# Reshaping an antibody against a Beijerinckia hydroxylase

The starting design was an antibody Fv that sat along a strand of its target, the Fe2OG dioxygenase domain of the PKHD-type hydroxylase Bind_0236 from Beijerinckia indica subsp. indica. Every structure and binding effect I describe was computed, and none was measured.

Target: TIFPPLFNRYDVGMGFGTHVDTAVRRNLDGSLRIRTDVSATLFLAGPEDYDGGELTIEDTYGTHSVRLPAGDLIIYPADSLHFVSPVTRGSRIASFFWIQS

Starting design: VH: EVKLQQSGAELARPGTSVKLSCKASGYTFTTHTIQWIKQRPGQGLEWIGAVVAYNGKARFSQKFKGKATLTADKSSSTAYMQLSSLSSEDSAVYFCARNHFTITGGNLKLEVYWGQGTSVTVSA VL: DIVMTQSQKFMSTSIGDRVSITCKASQNNSNYFAWYQQKPGQSPKLLIYSATTRYTGVPDRFIGSESGTDFTLTISNMQSEDLADYFCQQAYGKTVAFGAGTKLELK

Backbone model:
Amino acid sequence: TIFPPLFNRYDVGMGFGTHVDTAVRRNLDGSLRIRTDVSATLFLAGPEDYDGGELTIEDTYGTHSVRLPAGDLIIYPADSLHFVSPVTRGSRIASFFWIQS
Amino acid sequence: EVKLQQSGAELARPGTSVKLSCKASGYTFTTHTIQWIKQRPGQGLEWIGAVVAYNGKARFSQKFKGKATLTADKSSSTAYMQLSSLSSEDSAVYFCARNHFTITGGNLKLEVYWGQGTSVTVSA
Amino acid sequence: DIVMTQSQKFMSTSIGDRVSITCKASQNNSNYFAWYQQKPGQSPKLLIYSATTRYTGVPDRFIGSESGTDFTLTISNMQSEDLADYFCQQAYGKTVAFGAGTKLELK
């Protein structure tokens, strides 16, 4: 099951602070609870279009900072610590969503 | 230039505690983890655990749960490890380390940095 | 936790030889498998990560390979500066483990 995707544009100075995604989410009216197992980010701007704005994901071995080509998707555990660093040039455009297994 | 500067040698008695430090510079401390590794004289390397600098969340190998406590101070960019209930088996050099992958477009780059190590000697 | 076994504690070799150091892992996670070199009084230095990828600045003579849970570091033209201790490392799940190490010595 895929939770409806969200779209974000981050301009210079904008980012998304460190968090883990919620393990249980509700739809807008609170009537349904869905367990989110996997977070996904679809990159819509290319790495040449911005600086900063790296998606950083913690895992056992260390940290990974990624800026993938437009059209690429990265999938990671929803319970991983992750964040998007502030954009320092250009605009970061991406879609993110959750997948229940 | 990324640098991990560890605190000086420690001499301690059995049953006491010691707190070691690892001061980071040359990068954004809060976006990374710090790992800790033990090496007894003439022995191999043992992974102790890791702490996430942003929020202080720590993970430990099973052997070191209850022995080691890992913390991070964001204001000083310093990670700490406290060893409790010291015994002769805790005499070792202790390293901190930082691993980080950067993936930009199709390019993958790994950066690994180790501190110089801190010697702990436990003697009666 | 992961168990990493380096069965040879010592290996004797000569300058110019081809030397292979082995590490058997209890789990296969080659994406997070690494080889480290350590000389006396120094911090470990990363040689190989992701089982086969050389770290920046590591000479071509260092070659990592794998077969199932068996991992091998090969030095194809051993140099005097390669006399050191070698450790395998793997991360699996929420933990990291090192092998006990293999020391290369001159014959």
């Amino acid at each position: 099951t895929i939770f409806p995707p969200l779209f974000n544009r981050y301009d210079v100075g904008m980012g998304f602070g460190t968090h883990v995604d919620t393990a249980v989410r509700r739809n807008l009216d609170g009537s349904l609870r869905i367990r989110t197992d996997v977070s996904a980010t679809l990159f819509l701007a290319g790495p040449e279009d911005y600086d900063g704005g790296e998606l950083t994901i913690e895992d056992t071995y260390g940290t990974h900072s990624v800026r993938l080509p437009a059209g690429d998707l990265i999938i990671y555990p929803a319970d991983s610590l992750h964040f998007v660093s502030p954009v320092t040039r250009g605009s970061r455009i991406a879609s993110f969503f959750w997948i229940q297994s | 230039e990324v640098k991990l500067q560890q605190s000086g040698a420690e001499l301690a008695r059995p049953g006491t505690s010691v707190k070691l430090s690892c001061k980071a510079s040359g990068y954004t401390f809060t976006t990374h983890t710090i790992q800790w590794i033990k090496q007894r004289p003439g022995q191999g390397l043992e992974w102790i655990g890791a702490v996430v600098a942003y929020n202080g969340k720590a993970r430990f190998s099973q052997k070191f749960k209850g022995k080691a406590t890992l913390t991070a101070d964001k204001s000083s960019s310093t990670a700490y490890m406290q060893l409790s209930s010291l015994s002769s088996e805790d005499s070792a050099v202790y390293f901190c380390a930082r691993n980080h992958f950067t993936i930009t477009g199709g390019n993958l780059k790994l950066e690994v940095y180790w501190g110089q190590g801190t010697s702990v000697t436990v003697s009666a | 936790d992961i168990v990493m076994t380096q069965s040879q504690k010592f290996m004797s070799t000569s300058i110019g030889d081809r030397v292979s150091i082995t590490c058997k892992a209890s789990q296969n996670n080659s994406n997070y498998f690494a080889w480290y070199q350590q000389k006396p009084g120094q911090s470990p230095k990363l040689l190989i990560y992701s089982a086969t990828t050389r770290y920046t600045g590591v000479p071509d003579r260092f070659i990592g390979s794998e077969s199932g849970t068996d991992f091998t570091l090969t030095i194809s033209n051993m140099q005097s500066e390669d006399l050191a201790d070698y450790f395998c490392q793997q991360a699996y799940g929420k933990t990291v483990a090192f092998g006990a190490g293999t020391k290369l010595e001159l014959k």

HC and LC mark the antibody's heavy and light chains, numbered sequentially along each. In CDR-H3, HC N99, F101, I103 and G105 paired backbone to backbone with target T63, S65 and R67. Both chains gathered around target Y61, while HC R59 formed a salt bridge with target E58. Each mutant was built on the best design so far, which I call the template.

## LC K94R

LC K94, in CDR-L3, only grazed target T60. The arginine mutant's affinity was estimated to be close to the template's, so lysine stayed. Arginine was just as peripheral, and a hydrogen bond from the LC G93 backbone to target T60 disappeared at no evident cost.

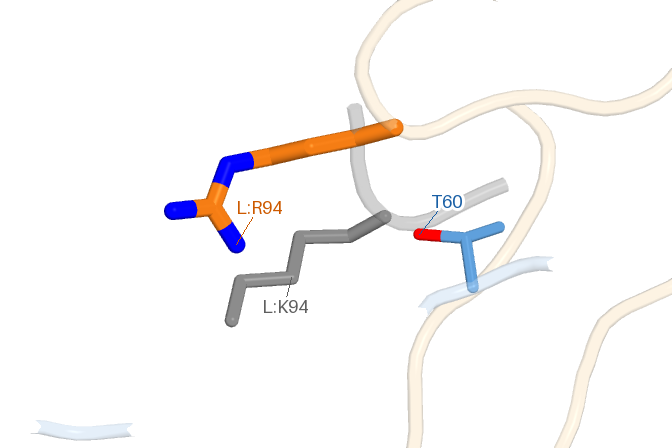
LC K94R beside target T60, with the old side chain gray, the new one orange and the target blue. These views use one predicted model apiece and draw its polar contacts as dashes; the description keeps to bonds found in a majority of the models.

## HC N99V, F101L, T102L and LC Y32V

HC N99, HC F101 and LC Y32 all rested against target Y61, while HC T102 brushed target S65. Binding was computed to be weaker for this mutant, and the template stood. No reliable pose emerged. Removing aromatic rings around target Y61 may have hurt, but I cannot single out one replacement.

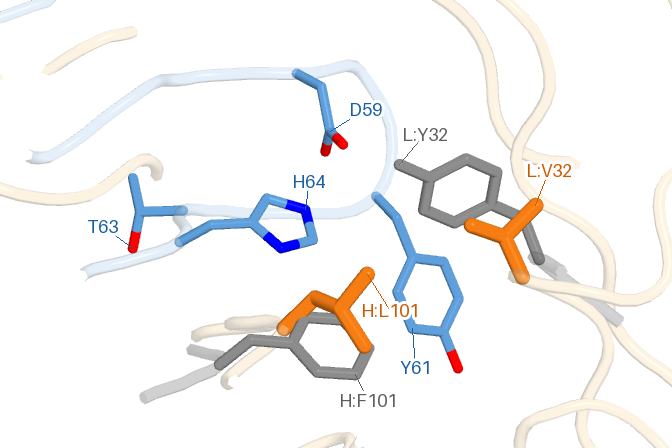
HC F101L and LC Y32V, laid onto the earlier pose, with target D59, Y61, T63 and H64.

## HC T33N

HC T33, in CDR-H1, leaned on target E58. I'd call asparagine here a predicted winner for binding, and it entered the template. It kept that contact, touched target G62, and hydrogen-bonded to target E58 and the backbone of D59. The amide probably reached polar partners that the shorter threonine served less well.

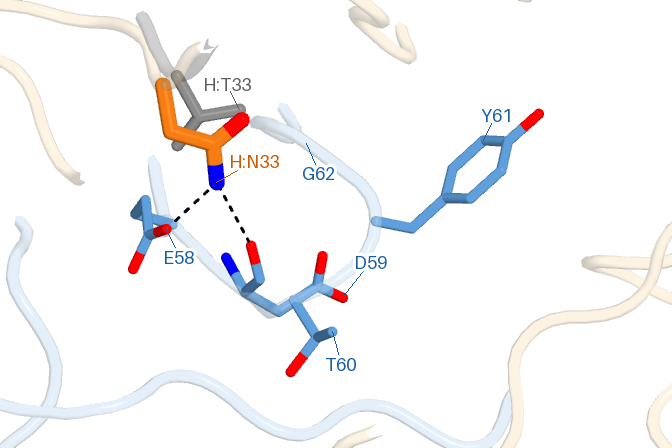
HC T33N with target E58, D59 and G62, the old binder laid onto the new pose.

## HC N99L

HC N99 lay against target Y61, hydrogen-bonded to its backbone, and paired with target T63. With leucine, modelled binding was weaker than the template's, and asparagine stayed. The pose was uncertain, but leucine's side chain cannot hydrogen-bond, nor could the earlier valine's, which suggests a need for polarity here.

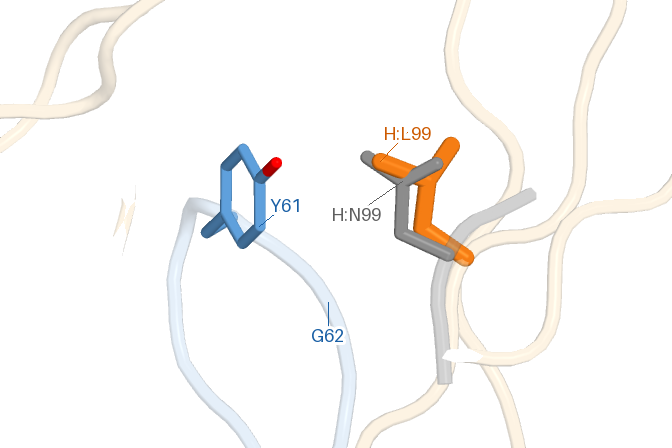
HC N99L near target Y61 and G62.

## LC S30N

LC S30, in CDR-L1, had no lasting contact with the target. The mutant's estimated affinity was about that of the template, which was retained. Asparagine made no lasting contact either, and the loss of some HC contacts with target T60 and G62 apparently mattered little.

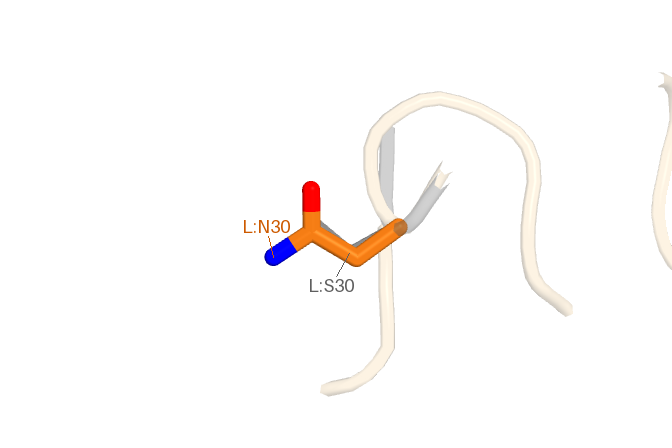
LC S30N, the old binder laid onto the new pose, with no target residue close enough to draw.

## HC H32K

HC H32, in CDR-H1, rested on target T63. For lysine, computed binding was essentially unaltered, so histidine stayed. Lysine scarcely reached that threonine, but HC H100 gained contacts with target T63 and H64, perhaps compensating.

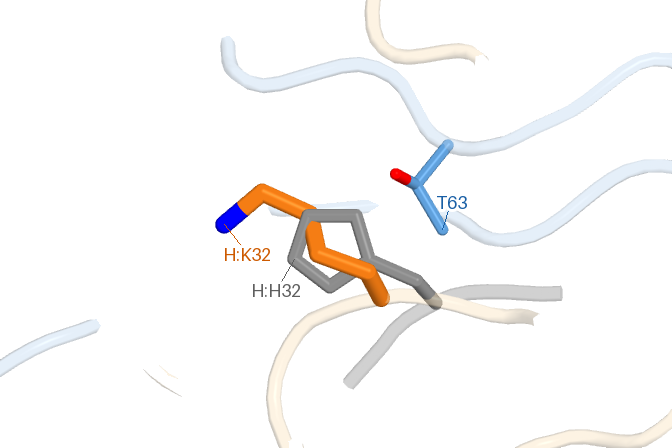
HC H32K beside target T63.

## LC Y32K

LC Y32, in CDR-L1, hydrogen-bonded to target D59 and H64 and lay against target Y61 and H64. I'd count lysine a winner for predicted binding, and this mutant became the template. Lysine formed a salt bridge with target D59 and still touched Y61. The charge pairing likely outweighed the packing that HC N99 and L110 lost against target Y61.

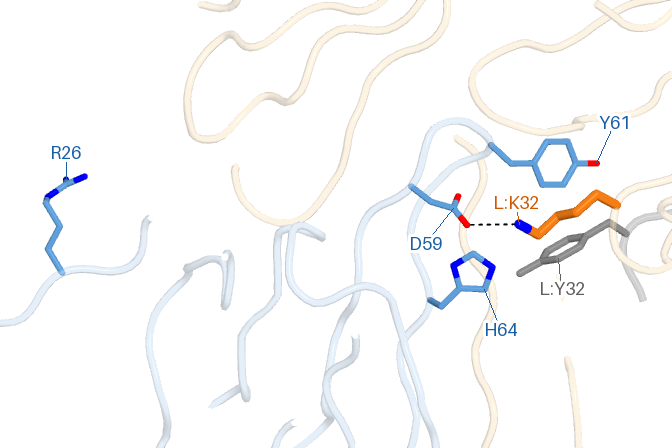
LC Y32K among target R26, D59, Y61 and H64.

## HC V52P

HC V52, in CDR-H2, touched target E58 in this template. With proline, binding was predicted to be stronger, and the replacement was carried forward. Proline contacted both target E58 and L81, and HC N55 also settled against that leucine. The compact, rigid ring may have shaped the loop to suit this hydrophobic spot.

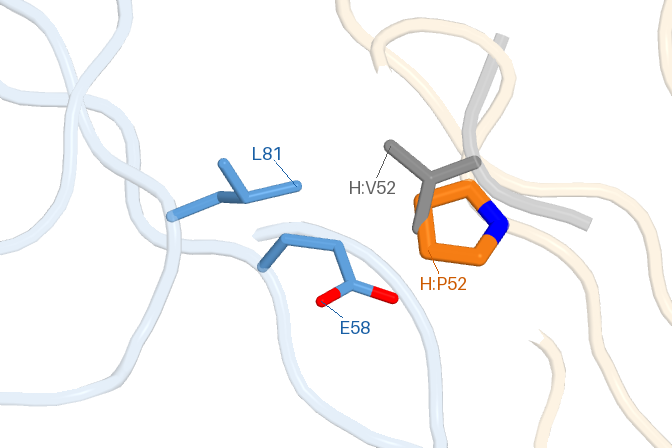
HC V52P with target E58 and L81.

## HC T31A, N55F, I103L and G105I

HC T31 touched target F83, HC N55 touched target L81, and HC I103 and G105 paired with the target strand. This mutant's affinity was estimated to be far lower than the template's, and it was dropped. HC A31 and L103 preserved the old contacts, and HC F55 added target T18 and H19. HC I105 met target P47 but lost the backbone bond to target R67. I suspect that lost pairing, although no mutant isolated it.

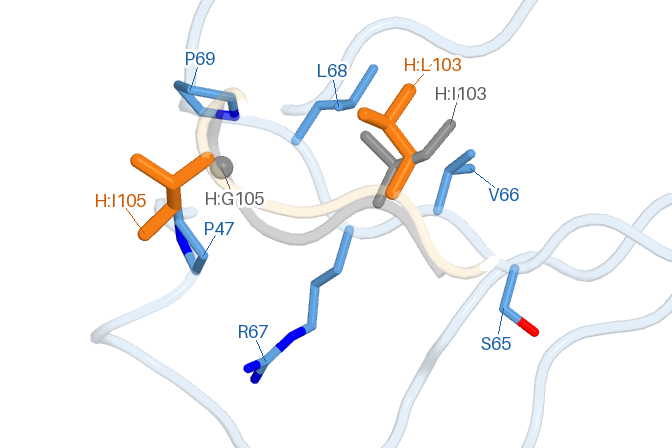
HC I103L and G105I with target P47 and S65 through P69.

## HC T30A, T31Q, H100K and L110M

HC T30 and L110 had no steady partners, HC T31 touched target F83, and HC H100 hydrogen-bonded to target T63 and S65. The computation gave tighter binding, and all four replacements joined the template.

HC A30 stayed clear, HC Q31 kept target F83, HC K100 gave up histidine's hydrogen bonds, and HC M110 grazed target Y61. Elsewhere, hydrogen bonds appeared from HC H32 to target T63 and from HC Y54 to the target T18 backbone. These mixed changes do not clearly explain the gain or credit any one replacement.

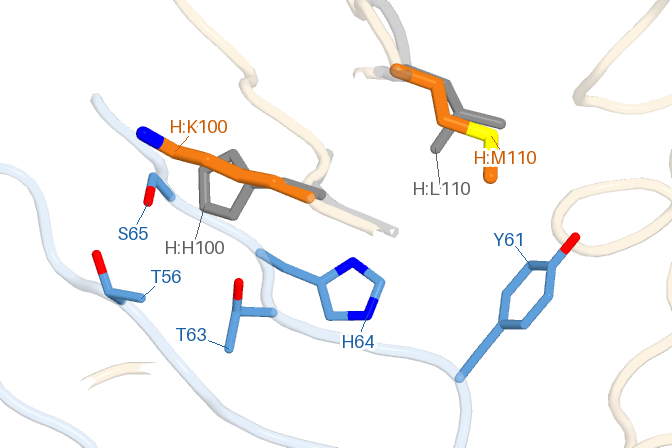
HC H100K and L110M near target Y61, T63, H64 and S65.

## HC N33R, R59K, F101Y and LC A91W

HC N33 and R59 held target E58, while HC F101 and LC A91 flanked target Y61. I'd call this combination a heavy loser for predicted binding, and the template stood. There was no trustworthy pose to inspect. Larger side chains may have crowded the target's E58 to Y61 stretch, but their separate effects remained unknown.

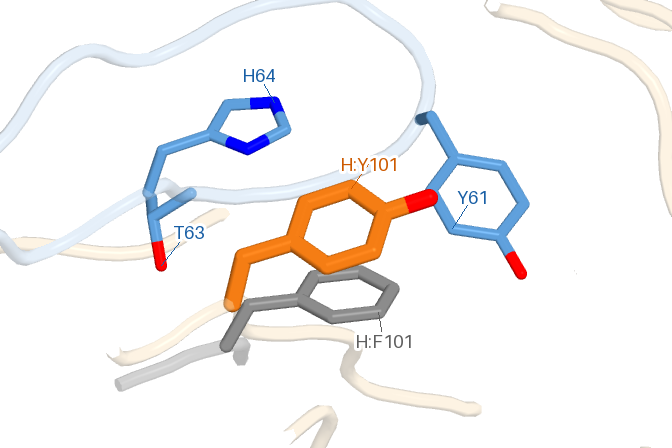
HC F101Y with target Y61, T63 and H64.

## HC Y54F

HC Y54, in CDR-H2, lay against target T18 and L81 and hydrogen-bonded to the T18 backbone. With phenylalanine, modelled binding was on par with the template's, and tyrosine stayed. The ring kept its packing without the hydrogen bond, so the hydroxyl seemed dispensable.

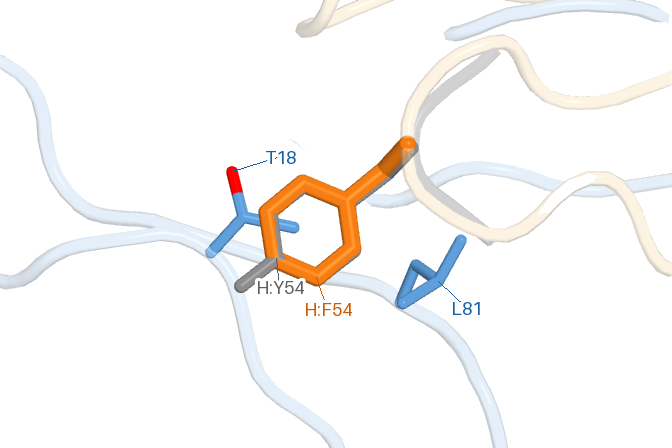
HC Y54F beside target T18 and L81.

## HC P52R

HC P52 sat against target E58 and L81. The arginine mutant's estimated affinity fell far below the template's, so proline remained. Arginine kept both contacts and formed a salt bridge with target E58, but HC R59 lost its own. HC Y54 also lost its hydrogen bond, and HC N55 left target L81. The long side chain probably displaced an established partner and disturbed the loop.

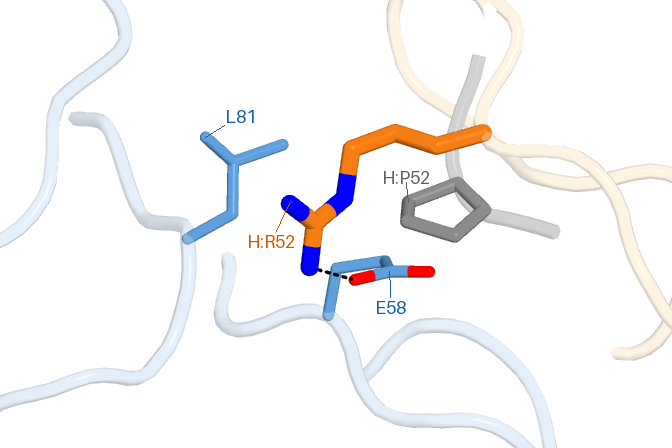
HC P52R with target E58 and L81.

## HC Y54R

Here arginine replaced HC Y54, whose ring covered target T18 and L81. Computed binding was weaker, and the template was unchanged. Arginine touched both residues but lacked the backbone hydrogen bond. Since phenylalanine had shed that bond harmlessly, the missing ring or added charge was the likelier cause.

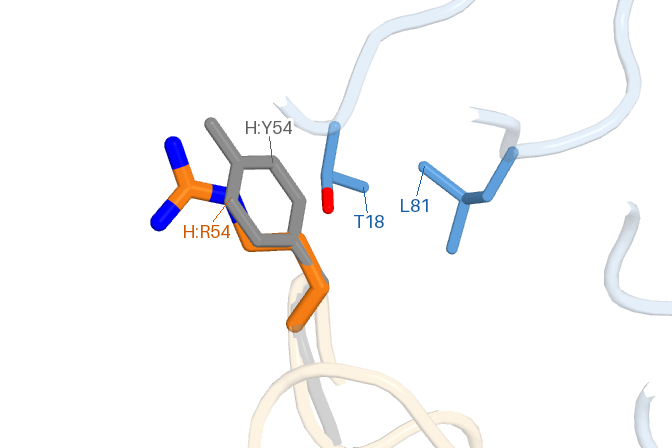
HC Y54R beside target T18 and L81.

## HC V112T

HC V112, in CDR-H3, made no persistent target contact. I'd call threonine neutral for predicted binding, and valine stayed. The similarly shaped threonine also remained off the interface, which probably explains the indifference.

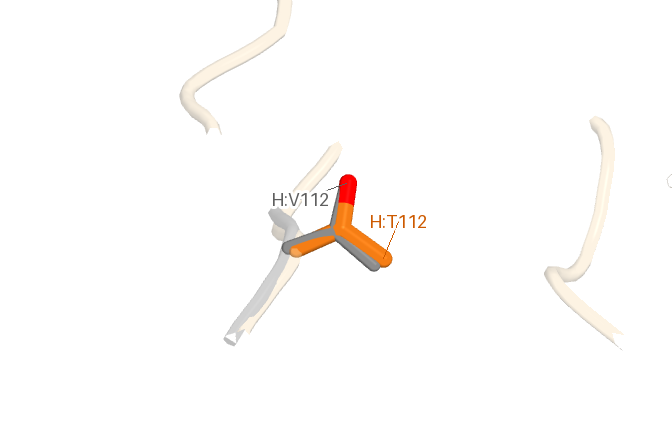
HC V112T, with no target residue near enough to draw.

## HC N33T

This replacement restored the original threonine where HC N33 hydrogen-bonded to target E58 and the D59 backbone. Binding was predicted to be weaker than the template's, so asparagine was kept. Threonine still hydrogen-bonded to target E58 but missed D59, supporting the idea that asparagine's reach mattered.

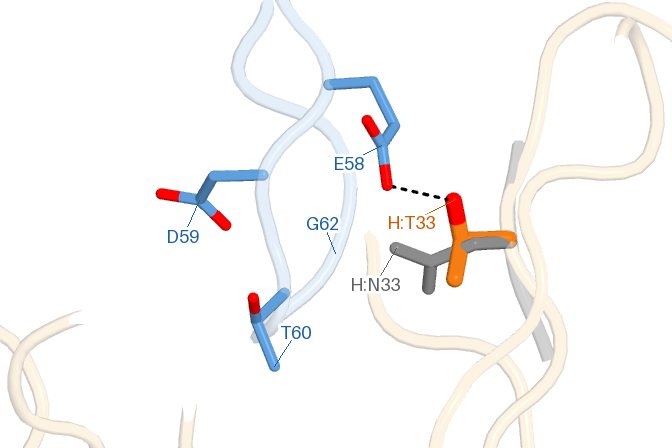
HC N33T with target E58, D59, T60 and G62.

## What this target wants from a binder

The best design carried HC T30A, T31Q, T33N, V52P, H100K and L110M, together with LC Y32K. It was predicted to bind far better than the start, with a confidently modelled interface.

Final design: VH: EVKLQQSGAELARPGTSVKLSCKASGYTFAQHNIQWIKQRPGQGLEWIGAVPAYNGKARFSQKFKGKATLTADKSSSTAYMQLSSLSSEDSAVYFCARNKFTITGGNLKMEVYWGQGTSVTVSA VL: DIVMTQSQKFMSTSIGDRVSITCKASQNNSNKFAWYQQKPGQSPKLLIYSATTRYTGVPDRFIGSESGTDFTLTISNMQSEDLADYFCQQAYGKTVAFGAGTKLELK

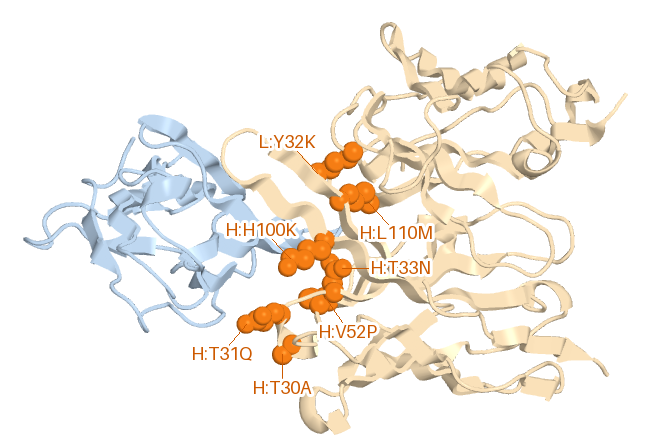
The final complex, with the target pale blue, the binder pale orange and side chains that differ from the start as orange spheres.

The predictions favored a CDR-H3 backbone paired along target T63, S65 and R67, with a polar asparagine at HC 99. HC F101, I103 and G105 completed that pairing, though they were only ever replaced in groups. Target Y61 stayed surrounded by HC Q35, N99 and F101 and LC K32, Q89 and A91.

At the target's acidic E58 and D59, the predictions favored well-placed partners: an amide at HC 33, lysine at LC 32 and an intact salt bridge from HC R59. Near target L81 and T18, they favored compact proline at HC 52 and an aromatic ring at HC 54.

They argued against leucine at HC 99, arginine at HC 52 or 54 and, less certainly, added bulk at HC 105 or around target Y61. Even a new salt bridge came with much weaker predicted binding when the contacts around it were lost.